# Substitutions in a minibinder against an Actinomycetes polyketide cyclase

The starting design is an 85-residue minibinder that lays its first and fourth helices against a largely helical, hydrophobic patch on its target, a polyketide cyclase from Actinomycetes. The structures and all effects on binding are computed predictions, presumably sensible but never measured.

Target sequence: MILACTPEVAFDYLSDHRAELDWNPKCQSMEKLTDGPVGLGTRFRAKWKGSPYIEMETVTFDRPRSWTMHNGGPLEVTFSCRLAPVPEGTRLDVVFAPTPHGWLRLVLPLFLVMLRRDEKANMGHLARVVRRRAEAAPAA

Starting binder sequence: DEEEEKEYWKELFEILKKLLKAFNLDSGAKIIDKTIEKLSGKGSAEDYKKAFLKAVKEILKERKENGKDDELTEFLEFILDYFLQ

Predicted starting complex, target first:
Amino acid sequence: MILACTPEVAFDYLSDHRAELDWNPKCQSMEKLTDGPVGLGTRFRAKWKGSPYIEMETVTFDRPRSWTMHNGGPLEVTFSCRLAPVPEGTRLDVVFAPTPHGWLRLVLPLFLVMLRRDEKANMGHLARVVRRRAEAAPAA
Amino acid sequence: DEEEEKEYWKELFEILKKLLKAFNLDSGAKIIDKTIEKLSGKGSAEDYKKAFLKAVKEILKERKENGKDDELTEFLEFILDYFLQ
Repeated sequence: MILACTPEVAFDYLSDHRAELDWNPKCQSMEKLTDGPVGLGTRFRAKWKGSPYIEMETVTFDRPRSWTMHNGGPLEVTFSCRLAPVPEGTRLDVVFAPTPHGWLRLVLPLFLVMLRRDEKANMGHLARVVRRRAEAAPAA
Repeated sequence: DEEEEKEYWKELFEILKKLLKAFNLDSGAKIIDKTIEKLSGKGSAEDYKKAFLKAVKEILKERKENGKDDELTEFLEFILDYFLQ
């Protein structure tokens, strides 16, 4: 998807996962558990509508090009983001790699179908939020 | 659009039925079969959504009444919460 800002602006905003509260209506809380700036080893505690609390950690952090989040648990997830400059702004590529354990192996297909519609809507919300923030940013 | 939205709910119905059969819940699967038959190409996307959520609620109610407090019950509750605004 294309974001209307520079890779640096997109990276700094999106790699602080508390930003999800701005664009995902199903994100109910996102708390940064570690002190200091966002970077490698930063941990967040997240809750989405209907989910348990999940703790996730920044396991790669290559500003402004890419970062990766990982959480363990019954549904192990690796969530990788890549940013590249394009004439229209910044291209965001996301890889969501769930690995279910135990009984979750049976329900994962249903869960992924449920998310598909929200994923499309959320990409639109994210693009608009990023555009508004870039337009509102003071000149350097 | 209306047809894309209908297909979304139809896909959810089919996968939920497969899940219920994997958990040996034939009564729940029968609820799904009857609901699909009644809607067979005749309902709106909103009718399919309402029927899906109603079926999930009926299955959840039966499981709670029988004291089934397991991962499937938790997932059924998640489905309802996910689609409520």

Binder helix 1 runs Y8, L12, I15, L16, L19 and F23 along the target from L106 to R117, while its E4, E5 and E11 form salt bridges with target K120, R117 and R116, respectively. Helix 4 sets F75, F78, I79, Y82 and F83 against a surface that includes target W103, F111 and M114.

Every substitution is in the binder. Each round modifies the reference, meaning the best design so far, and is compared with it.

Round 1. E5Y with D81E gives a large predicted gain and becomes the reference. Y5 still lies against target R117 but gives up the salt bridge. E81 rests on target G50, without the hydrogen bonds D81 made to target K49 and G50. An aromatic ring may suit the arginine's flat charged group, though neither substitution is tested alone.

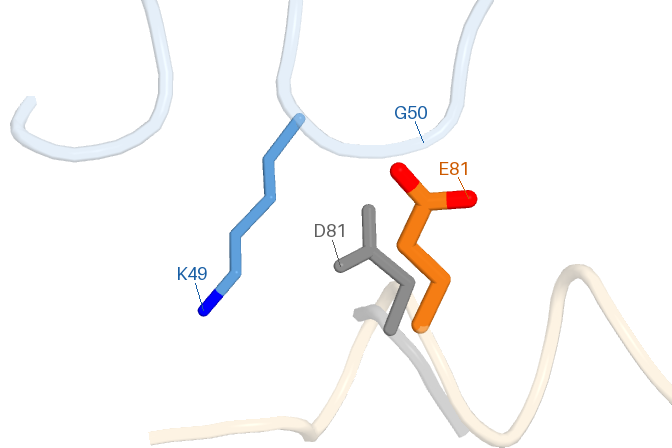
D81E beside target K49 and G50, with the old side chain gray, the new one orange and target residues blue. Dashes in these pictures mark polar contacts in a single prediction; a bond that most other predictions lack is treated as absent in the text.

Round 2. Y5R, L19F and E71D together bring a large predicted loss. The old residues touch target R117, L106, V107 and W103, whereas the variant cannot be placed reliably. Repulsion between arginines or crowding at position 19 could be responsible.

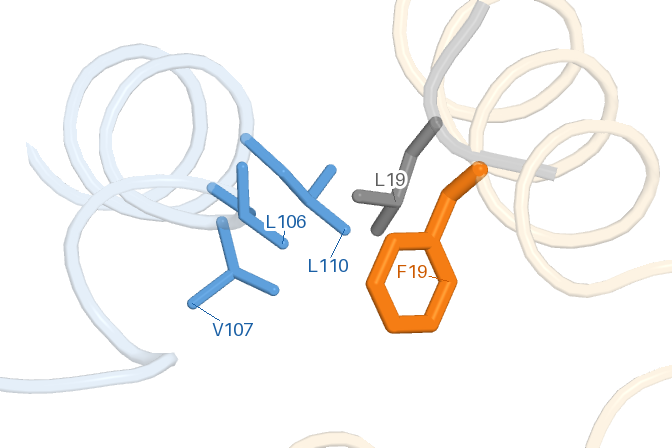
L19F with target L106, V107 and L110.

Round 3. E11L alone causes a large predicted loss. E11 leans on target V113 and pairs with target R116, and with leucine no dependable binding arrangement emerges. Leucine can pack but carries no charge, which suggests that the salt bridge matters.

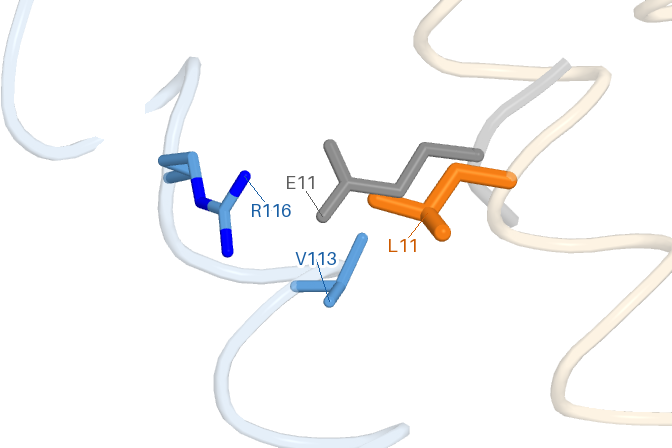
E11L near target V113 and R116.

Round 4. Combining Y5N and E11Q leads to a predicted loss. N5 only grazes target R117, while Q11 hardly reaches target V113 and lacks the salt bridge to target R116. This again fits a need for charge at position 11, although the missing ring may contribute.

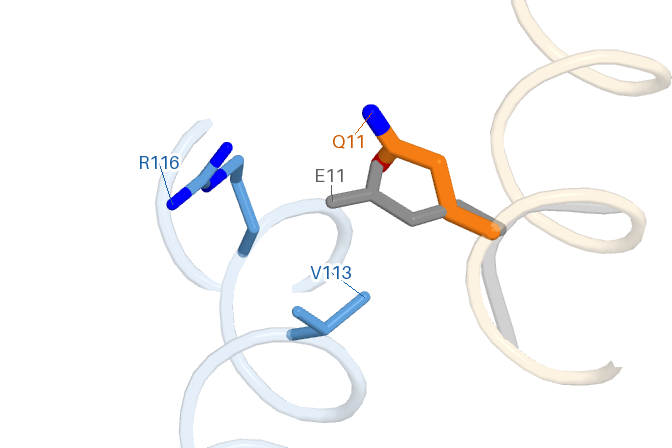
E11Q near target V113 and R116.

Round 5. I15L leaves predicted binding about level and is not kept. Leucine preserves the contacts with target L110 and V113 and adds target P109, while binder L12 now reaches target L110. Either isomer seems to suit this nonpolar surface.

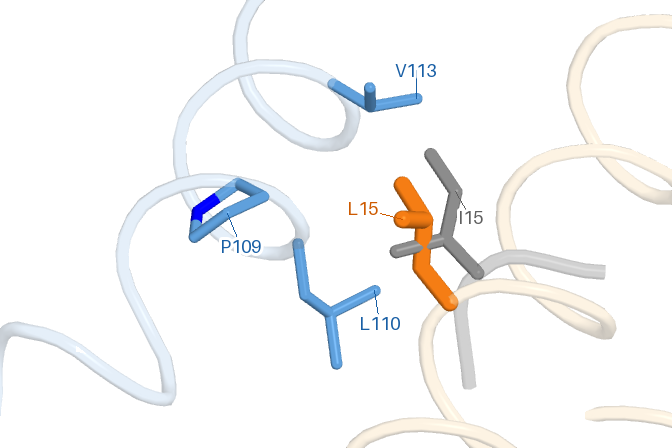
I15L against target P109, L110 and V113.

Round 6. L19V, R63M and E71N yield a predicted gain, and all three carry forward. The smaller V19 keeps target V107 and exchanges target L106 for L110, and binder F23 picks up target V107. N71 stays against target W103, and position 63, on helix 3, has no lasting target contact before or after. Repacking around V19 is a plausible cause, but it is not isolated.

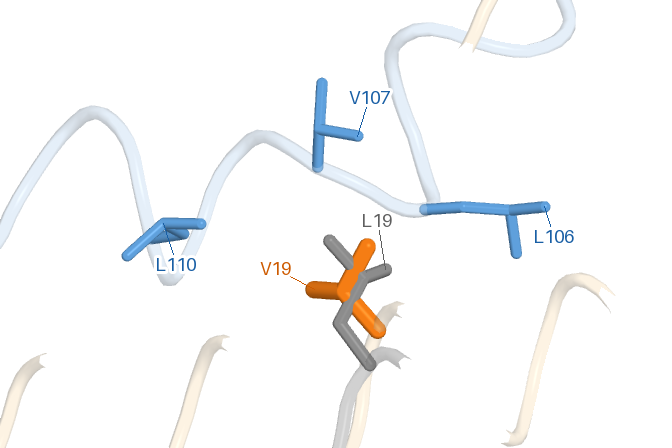
L19V with target L106, V107 and L110.

Round 7. For I15L, F23M and Y82K, the result is a large predicted loss. M23 lets go of target L106 and V107. K82 keeps target M114 and turns a hydrogen bond with target D118 into a salt bridge, but it loses target L115 and puts positive charge near target K26. Binder V19 and L84 also lose contacts. Since I15L was neutral earlier, the two lost aromatic rings are the likelier causes.

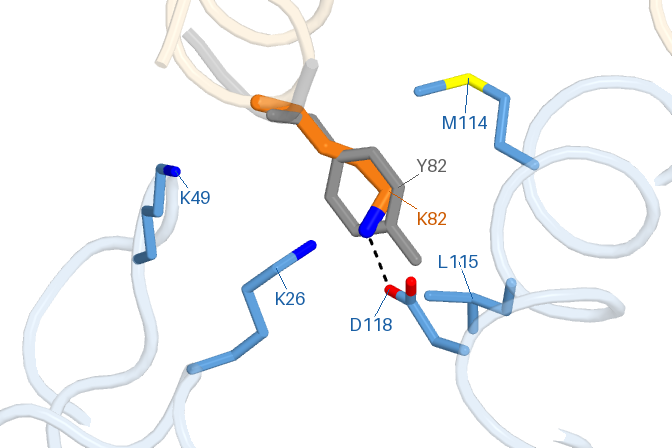
Y82K among target K26, K49, M114, L115 and D118.

Round 8. Y8F paired with L84M produces a large predicted loss. F8 still touches target V113, M114 and R117, but lacks the hydroxyl that bonds to the target's M114 backbone. M84 retains its backbone hydrogen bond to target K49. The contacts point to the hydroxyl, though the methionine may share the blame.

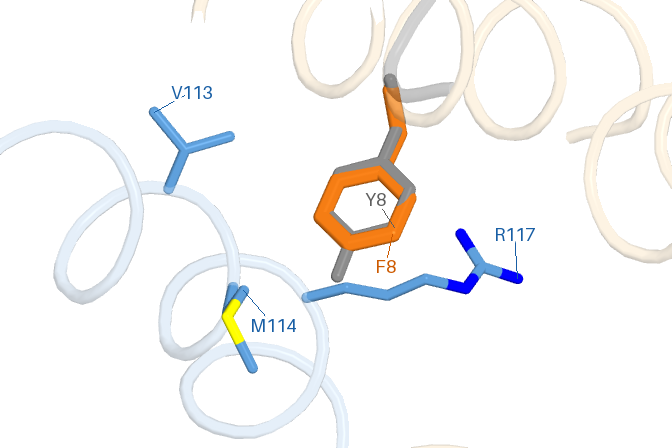
Y8F against target V113, M114 and R117.

Round 9. With E4I and F75N comes a large predicted loss. The salt bridge to target K120 is no longer possible, the ring that covers target W103, V107, L110 and F111 is gone, and the binder's placement becomes uncertain. A small polar amide probably suits that oily cluster poorly, but the two effects cannot be separated.

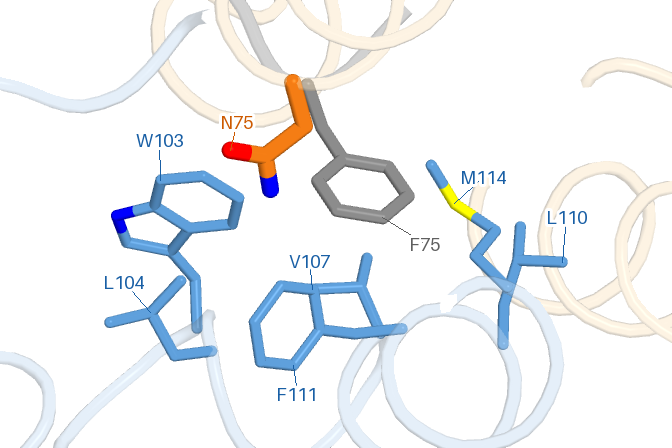
F75N laid onto the earlier design's pose, with target W103, L104, V107, L110, F111 and M114.

Round 10. Y8F and F83K also amount to a large predicted loss. Both original residues meet target M114, and the variant has no trustworthy bound structure. Removing a hydrogen bond while adding charge beside that methionine plausibly disrupts the center of the interface.

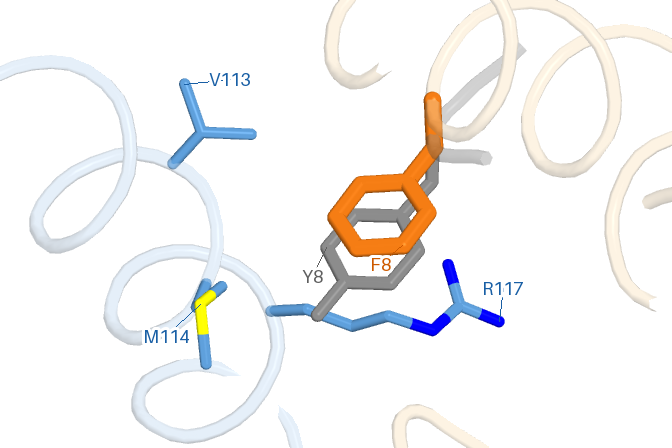
Y8F beside target V113, M114 and R117.

Round 11. L12F on its own incurs a large predicted loss. Leucine fits against target V113 and M114, whereas the phenylalanine variant finds no convincing position. Both are hydrophobic, so size or shape is the likely problem.

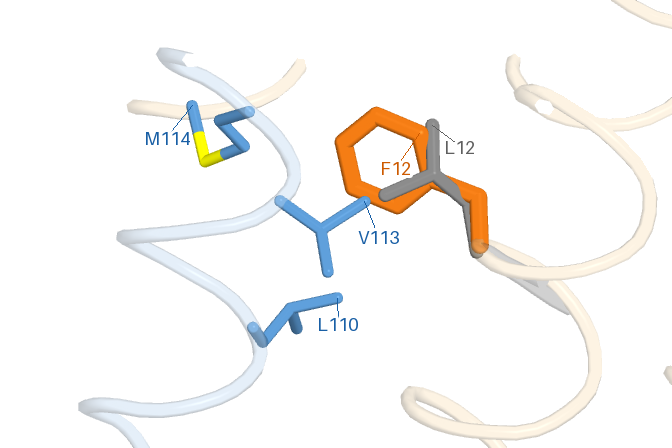
L12F with target L110, V113 and M114.

Round 12. L16F makes essentially no predicted difference, so the reference keeps leucine. Either side chain contacts target L110, although with F16 binder Y8 and I15 lose touch with target V113. There appears to be more room here than at position 12.

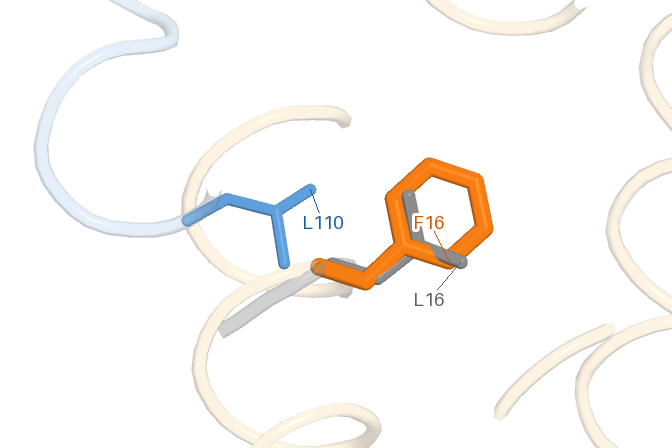
L16F next to target L110.

Round 13. L84S delivers a predicted gain and joins the reference. This loop residue makes the same backbone hydrogen bond to target K49 as before. Elsewhere, binder N71 gains a hydrogen bond to target W103, and binder Y8 leaves target V113. A small polar residue may let helix 4 settle better, but the local contact does not explain the gain.

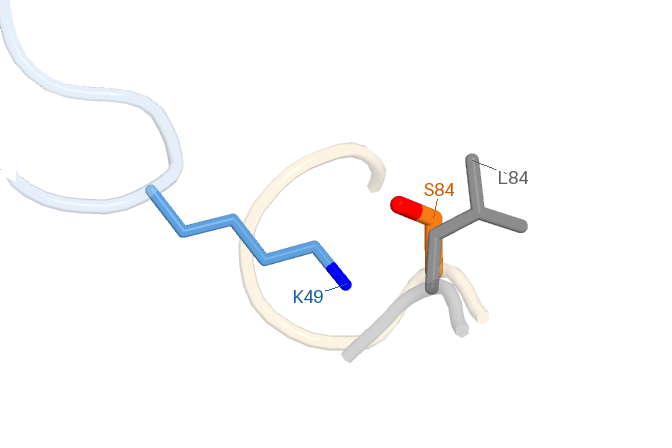
L84S next to target K49.

Round 14. Y82H results in a predicted loss. Histidine still contacts target K26 and M114 and bonds to target D118, but loses target L115 and the hydrogen bond to the target's M114 backbone. Tyrosine's longer reach seems useful here.

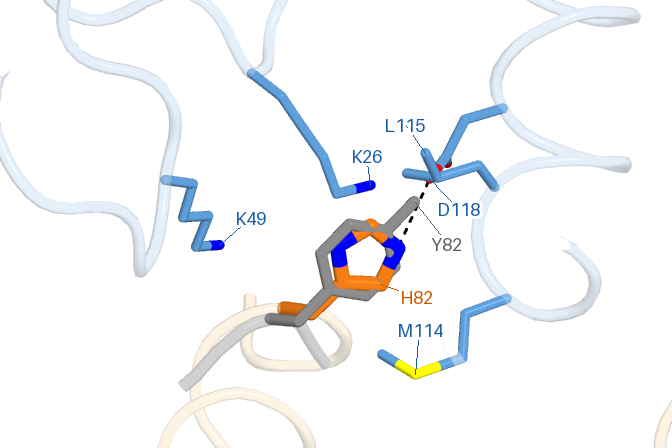
Y82H among target K26, K49, M114, L115 and D118.

Round 15. F83I carries a large predicted loss. Isoleucine still touches target M114, but neighboring binder Y82 loses its hydrogen bond to that residue's backbone. The phenyl ring may help hold Y82 in place as well as covering the methionine.

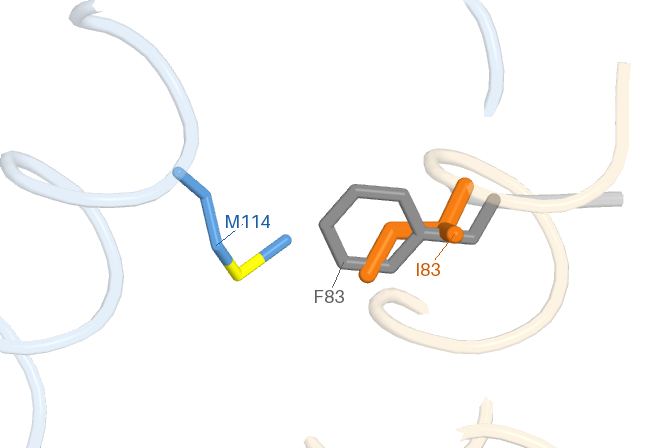
F83I against target M114.

Round 16. I15V, F75Y and F78M add up to a predicted loss. V15 keeps target P109 and L110. Y75 trades packing against target F111 for a hydrogen bond to its backbone, M78 keeps target G50 but loses target F111 and M114, and binder N71 no longer bonds to target W103. Poorer coverage of the hydrophobic patch is a reasonable explanation.

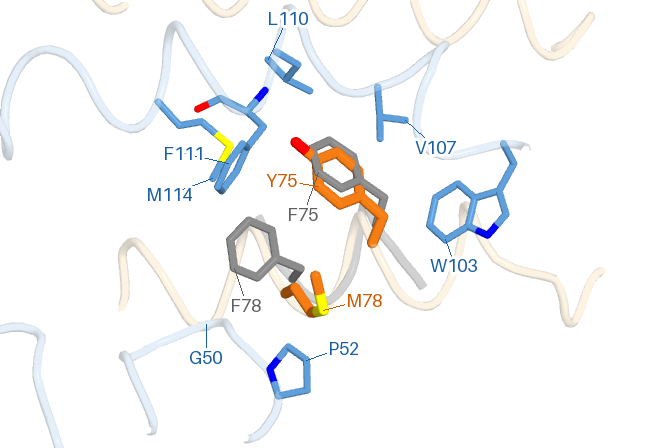
F75Y and F78M with target G50, P52, W103, V107, L110, F111 and M114.

Round 17. The outcome of Y5E, F23V and I79V is a predicted loss. E5 restores the salt bridge with target R117, and V79 still meets target M114. However, V23 loses target V107 and merely brushes target L106, binder V19 shifts from target V107 and L110 to L106, and binder N71 loses its hydrogen bond. Looser packing at this end may be the cause, as may the removal of Y5.

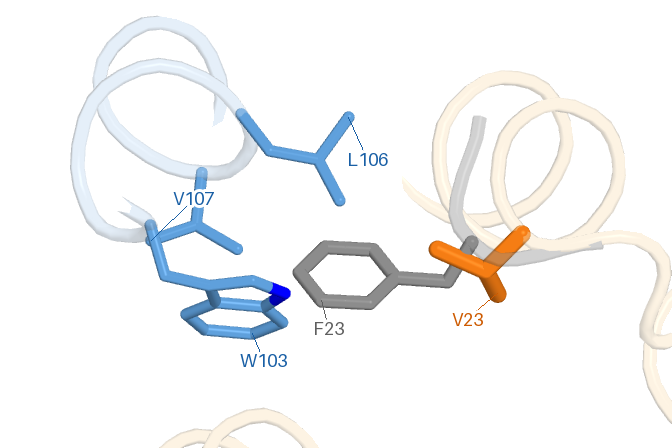
F23V near target W103, L106 and V107.

Round 18. L12A with I15L shows a large predicted loss. The original pair covers target P109, L110, V113 and M114, and the variant settles into no reliable arrangement. Because I15L was tolerated in round 5, the gap left by alanine is the main suspect.

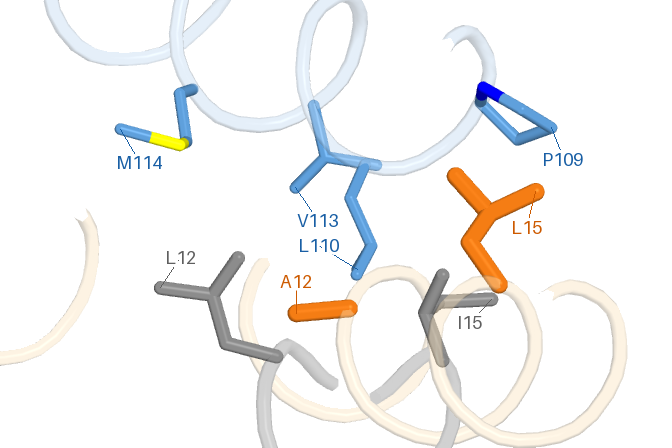
L12A and I15L with target P109, L110, V113 and M114.

Round 19. Y8M gives a large predicted loss. Tyrosine lies against target M114 and R117 and bonds to the former's backbone, while the methionine variant cannot be positioned with confidence. Along with the Y8F rounds, this suggests that the site favors a hydroxyl held on a rigid ring.

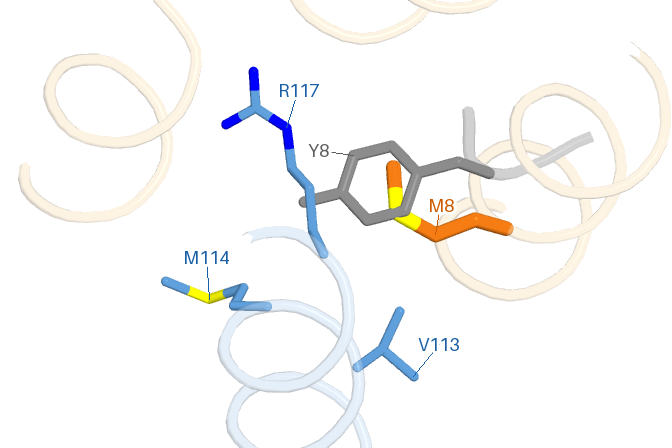
Y8M beside target V113, M114 and R117.

The best design is the reference from round 13. It carries E5Y, L19V, R63M, E71N, D81E and L84S, has a confidently modelled interface, and represents a large predicted gain over the start.

Final binder sequence: DEEEYKEYWKELFEILKKVLKAFNLDSGAKIIDKTIEKLSGKGSAEDYKKAFLKAVKEILKEMKENGKDDNLTEFLEFILEYFSQ

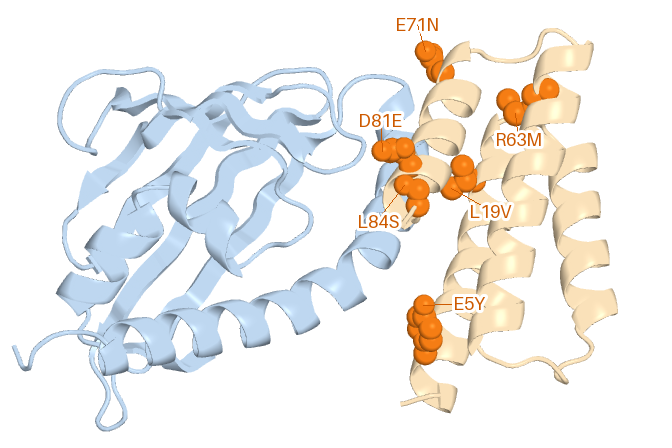
The final complex, with the target pale blue, the binder pale orange and side chains that differ from the start as orange spheres.

The predictions favor a binder that surrounds target M114 with closely fitted side chains: tyrosines at 8 and 82 that bond to its backbone, leucine at 12 and phenylalanine at 83. Phenylalanines at 23, 75 and 78 appear to suit the rest of the hydrophobic patch, though that evidence comes from combined substitutions. Position 15 accepts isoleucine or leucine, and position 16 leucine or phenylalanine.

At the rim, the predictions favor glutamate at 11, facing target R116, and serine at 84. Binder Y5, V19, M63, N71 and E81 belong to favorable combinations without earning individual credit. The changes to avoid are neutralizing position 11, enlarging or shrinking position 12, stripping out the aromatic rings, and probably removing the hydroxyl at 8 or placing lysine near target K26 and M114.